# Minibinder substitutions against the YchJ-like middle NTF2-like domain

The target was the YchJ-like middle NTF2-like domain-containing protein from Crenothrix polyspora.

Target sequence: MTACYCGSGQAFAECCEPYHLSQKQAGTAEVLMRSRYSAFVLENEMYLLTTWDEAKRPLSLDFAKDGVTWQRLEIIRCNKGREVHSQGTVEFKAYYQQDSQHFVLHEISRFSKKQGVWRYIDGAVKVSSVSVAKS

Starting binder sequence: SMEEVRSAQEAFVGYENMDLEELRELRARLERIMRERGDELSWHRRLVIPYFISALDEAIAEHARRAAAQ

All structures and binding outcomes described here were computational predictions, and none was measured in an experiment.

1. With p.His44Leu in binder helix 3, the design ranked worse than the starting sequence, which remained the baseline. Leucine still lay against target Val68, Trp70 and Tyr96, but lost histidine's contact with Asp66 and its hydrogen bond to Gln98, while nearby contacts shifted. A branched aliphatic side chain seemed a poor replacement, though this design alone could not separate the value of histidine's flat ring from that of its polarity.

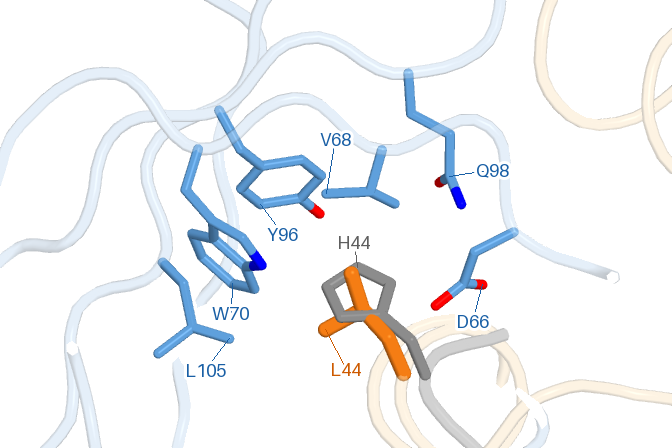
Binder p.His44Leu beside target Asp66, Val68, Trp70, Tyr96 and Gln98, with the old side chain in gray, the new one in orange and target residues in blue. Dashes in these pictures mark polar contacts in a single prediction; the text follows the consensus of the predictions, so the two can differ.

2. The combination p.Arg6Lys + p.Glu10Ala + p.Phe52Tyr ranked better and became the baseline. In binder helix 1, Lys6 kept a positive charge against target Asp99, and Ala10 gave up most of glutamate's contact with target Gln101. In helix 3, Tyr52 retained target Val127 but lost Phe103, and the neighboring binder Tyr51 moved from target Val125 to Lys126 and Val127. These contacts did not clearly explain the gain, and no single substitution could be credited.

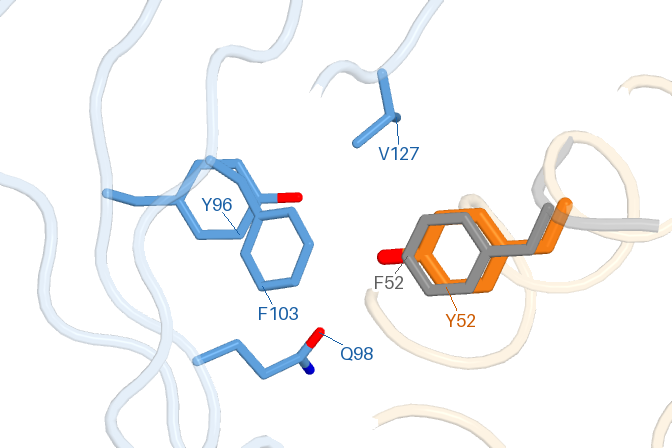
Binder p.Phe52Tyr with target Tyr96, Gln98, Phe103 and Val127.

3. The design carrying p.Val13Thr + p.Arg45Glu + p.Val48Phe ranked far worse and could not be placed reliably on the target. In the baseline, binder Val13 had touched target Gln101, Phe103 and Ser129, and binder Val48 had met target Val127. Binder Arg45 had formed a salt bridge with target Asp99 and hydrogen bonds to the backbone of Lys65 and Asp66. Reversing its charge beside these aspartates was plausibly harmful, but that effect was not isolated.

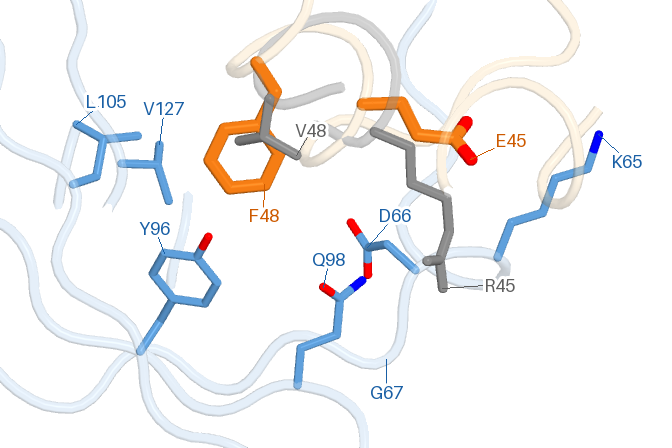
Binder p.Arg45Glu + p.Val48Phe near target Lys65, Asp66, Tyr96, Leu105 and Val127.

4. Together, p.Met2Ala + p.Ala10Arg + p.Glu40Gln ranked worse than the baseline. All three binder positions lay at the fringe of the interface. Ala2 lost methionine's faint contact with target Lys65, Arg10 only grazed target Asp99 and Gln101, and Gln40 in helix 2 turned a marginal contact with target Lys65 into a backbone hydrogen bond. These small changes offered no clear cause for the decline.

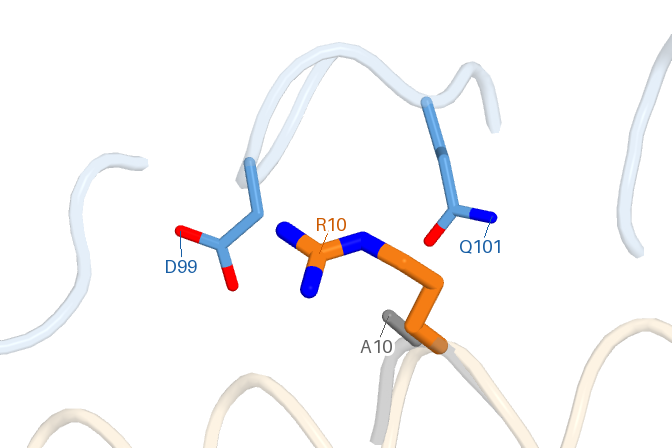
Binder p.Ala10Arg beside target Asp99 and Gln101.

5. The substitution p.Arg46Tyr in helix 3 ranked far worse. Arginine had only brushed target Pro58 and Ser60, yet with tyrosine the binder had no dependable predicted position. The site may have needed a flexible or charged side chain, but such light contacts did not account for so large a loss.

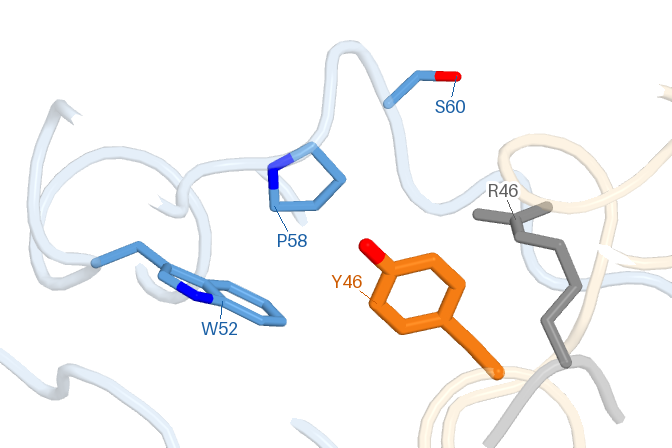
Binder p.Arg46Tyr with target Trp52, Pro58 and Ser60.

6. On its own, p.Val48Phe ranked far worse. The compact valine in helix 3 had rested against target Val127, whereas the phenylalanine design gave no trustworthy arrangement of the complex. The larger ring probably lacked room between the helix and the target's strands. This substitution was therefore enough to produce a loss like that in design 3, leaving the effects of the other two unknown.

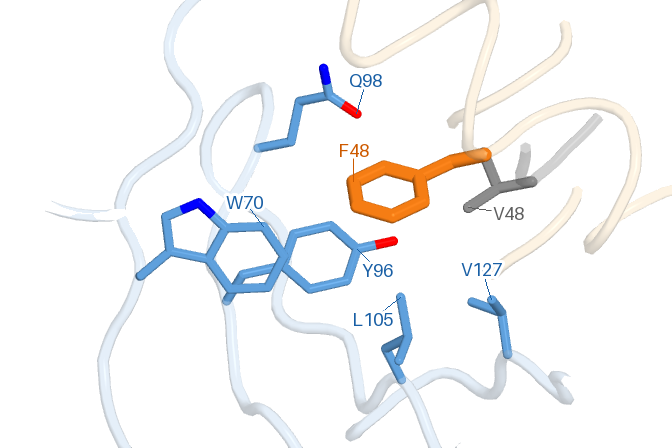
Binder p.Val48Phe among target Trp70, Tyr96, Gln98, Leu105 and Val127.

7. With p.Tyr51Ala, one turn further along helix 3, the design ranked better and was carried forward. Tyrosine had contacted target Lys126 and Val127, while alanine sat against Val125 and Val127. A methyl group may have let the helix settle more comfortably on these nonpolar strand residues than the bulky ring had.

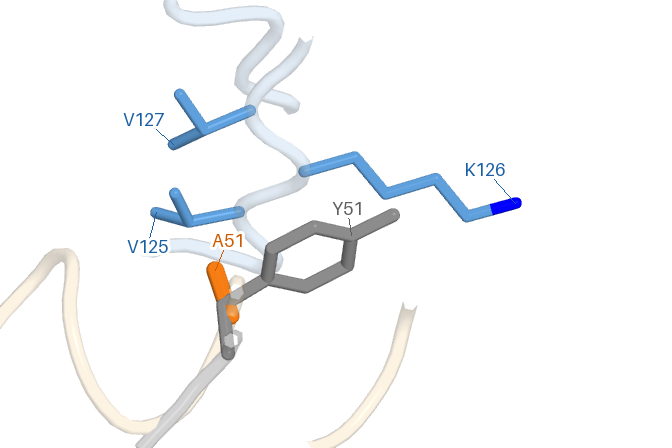
Binder p.Tyr51Ala beside target Val125, Lys126 and Val127.

8. In helix 1, p.Gln9Leu ranked far worse. Glutamine's hydrogen bond to target Gln98 disappeared, and leucine found no lasting partner. Binder Lys6, Val13 and Ser42 also lost their respective contacts with target Asp99, Ser129 and Lys65. The spread of these losses suggested that the polar amide had helped to position the binder, a role that a hydrocarbon side chain could not fill.

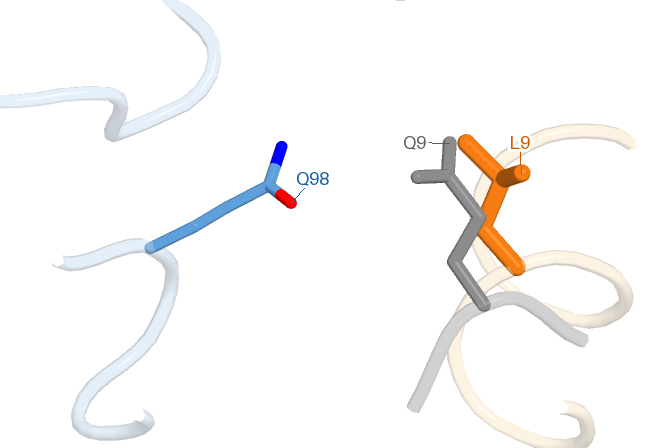
Binder p.Gln9Leu next to target Gln98.

9. The p.His44Phe design ranked about the same, so the baseline kept histidine. That residue touched target Asp66, Val68, Trp70 and Tyr96, and by now its hydrogen bond went to Tyr96. Phenylalanine contacted target Val68, Trp70, Tyr96 and Gln98 without any such bond. Set beside the leucine result, this suggested that a flat aromatic ring mattered more here than hydrogen bonding.

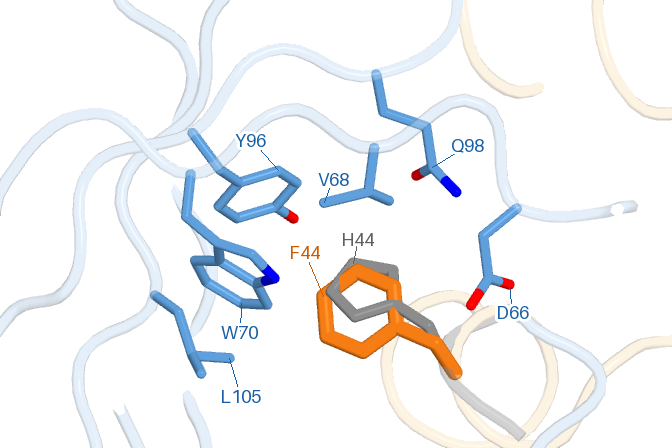
Binder p.His44Phe among target Asp66, Val68, Trp70, Tyr96 and Gln98.

10. Introducing p.Val13Gln into helix 1 gave a design that ranked worse. Glutamine kept valine's contacts with target Gln101 and Ser129 and added a backbone hydrogen bond to Ser129, but it no longer touched Phe103. The nonpolar contact with that target ring was apparently worth more than the added bond.

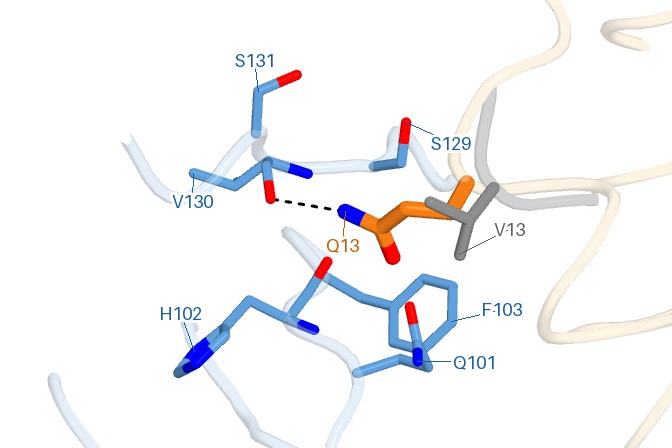
Binder p.Val13Gln with target Gln101, Phe103 and Ser129.

11. The combination p.Lys6Arg + p.His44Phe + p.Leu47Phe ranked about level with the baseline and was not retained. Binder Arg6 stayed against target Asp99, and binder Phe44 kept histidine's neighbors, adding target Gln98 but losing the hydrogen bond to Tyr96. In helix 3, Phe47 reached target Leu105 as well as leucine's partner, Val125. The added contacts brought no net benefit, although opposing effects could have canceled.

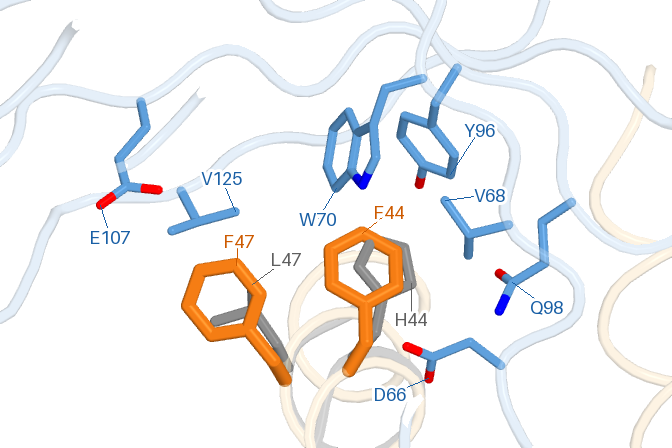
Binder p.His44Phe + p.Leu47Phe near target Val68, Trp70, Tyr96, Glu107 and Val125.

12. The substitution p.Phe12Trp in helix 1 ranked better and entered the baseline. Phenylalanine had only skimmed target Phe103 and Val127, whereas tryptophan lay against both and extended to Ser128. Binder Gln9 also switched its hydrogen bond from target Gln98 to Asp99 and gained contact with Phe103. The broader indole ring probably covered a largely nonpolar patch that the smaller ring had scarcely reached.

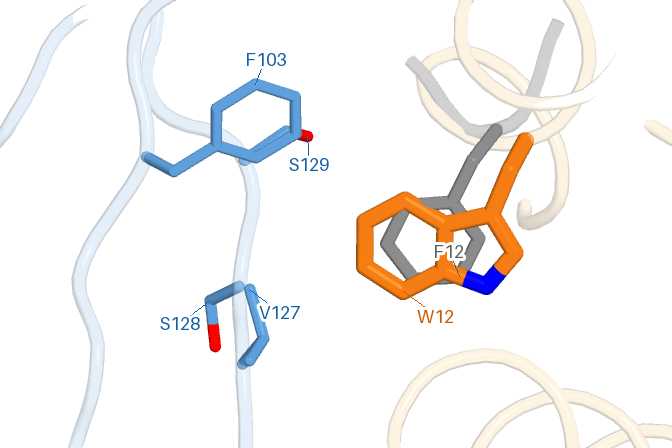
Binder p.Phe12Trp beside target Phe103, Val127, Ser128 and Ser129.

13. Taken alone, p.Lys6Arg left the ranking essentially unchanged, and lysine stayed in the baseline. Both side chains reached from helix 1 to target Asp99, consistent with either long, positively charged residue suiting that acidic neighbor.

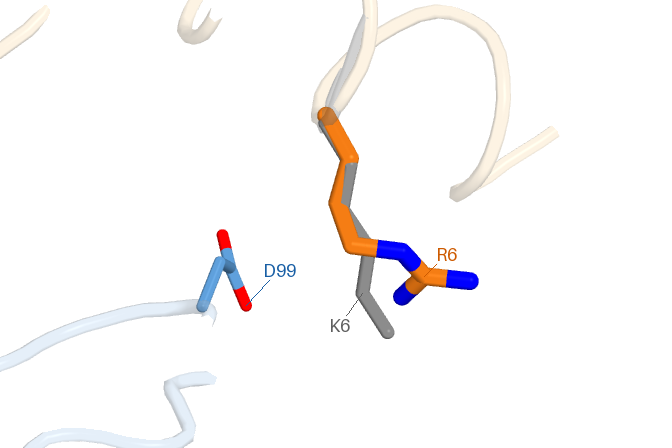
Binder p.Lys6Arg next to target Asp99.

14. With p.Leu47Tyr, the design ranked about the same and was not carried forward. Tyrosine preserved leucine's contact with target Val125, added Leu105 and Glu107, and formed hydrogen bonds to Glu107 and Tyr120. The cost of stripping water from these polar groups may have offset the new interactions.

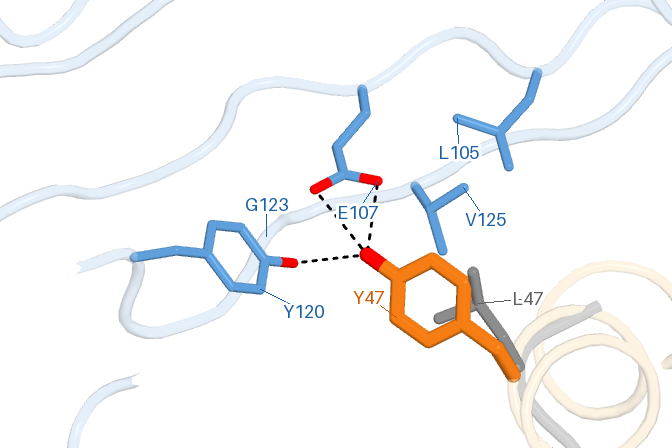
Binder p.Leu47Tyr with target Leu105, Glu107, Tyr120 and Val125.

15. The design combining p.Lys6His + p.Ser42Tyr + p.His44Trp ranked far worse, and its placement on the target was uncertain. In the baseline, binder Lys6 had met target Asp99, and the small binder loop residue Ser42 had lain against target Asp62, Lys65 and Asp66. Binder His44 had occupied the site lined by target Val68, Trp70 and Tyr96. Enlarging both positions 42 and 44 may have crowded the interface, but the loss could not be assigned to one substitution.

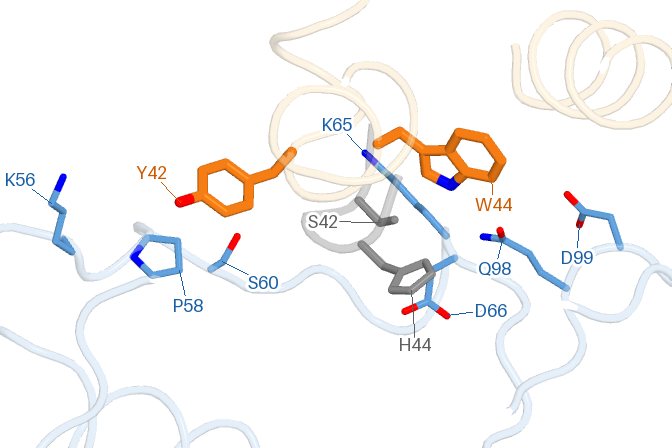
Binder p.Ser42Tyr + p.His44Trp, overlaid on the earlier design's pose, with target Pro58, Ser60, Lys65, Asp66, Gln98 and Asp99.

16. In helix 3, p.Glu58Val ranked roughly even with the baseline, which was kept. Glutamate had made only glancing contact with target Lys126, and valine made no consistent contact with the target. Any charge attraction at this edge seemed to contribute little.

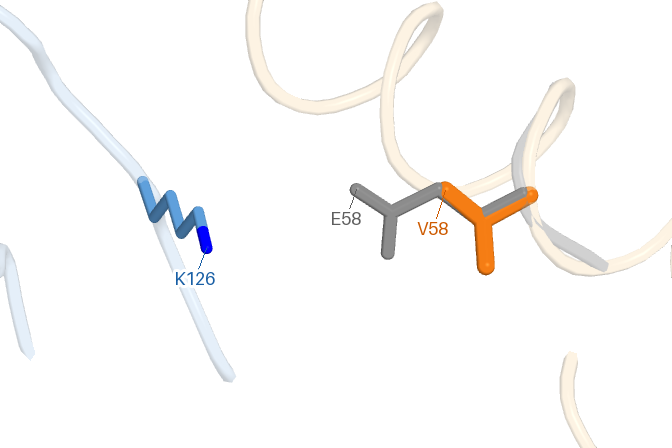
Binder p.Glu58Val near target Lys126.

The best design overall was design 12, which carried p.Arg6Lys + p.Glu10Ala + p.Phe12Trp + p.Tyr51Ala + p.Phe52Tyr. It ranked far better than the starting binder, and its interface was predicted with confidence.

Final binder sequence: SMEEVKSAQAAWVGYENMDLEELRELRARLERIMRERGDELSWHRRLVIPAYISALDEAIAEHARRAAAQ

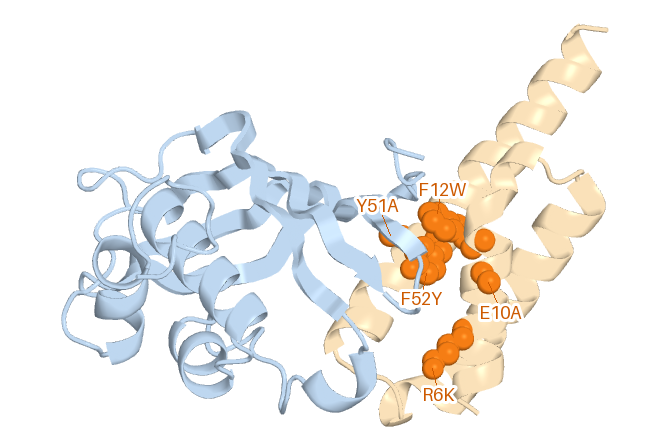
The whole final complex, with the target in pale blue, the binder in pale orange and side chains that differ from the start as orange spheres.

Overall, the predictions favored nonpolar side chains of the right size along the target strands bearing Phe103, Val125 and Val127. On the binder, that meant a large tryptophan at position 12, compact valines at 13 and 48, and a small alanine at 51. They also favored a hydrogen-bonding glutamine at position 9 and a modest aromatic ring, histidine or phenylalanine, at 44. Binder position 6 accepted lysine or arginine, 47 accepted leucine or an aromatic residue, and 58 tolerated the loss of its charge.

The modelled interface also rested on binder Ser42, Trp43 and Arg45. Trp43 lay against target Phe40, Trp52, Pro58 and Leu61 and paired its backbone with that of Leu61, while Arg45 supplied the salt bridge to target Asp99. None of these three binder residues was changed alone, so the case for keeping them came mainly from their contacts. The predictions disfavored leucine at binder positions 9 and 44, glutamine at 13, tyrosine in place of Arg46 and phenylalanine at 48, and they did not reward extra hydrogen bonds as a matter of course.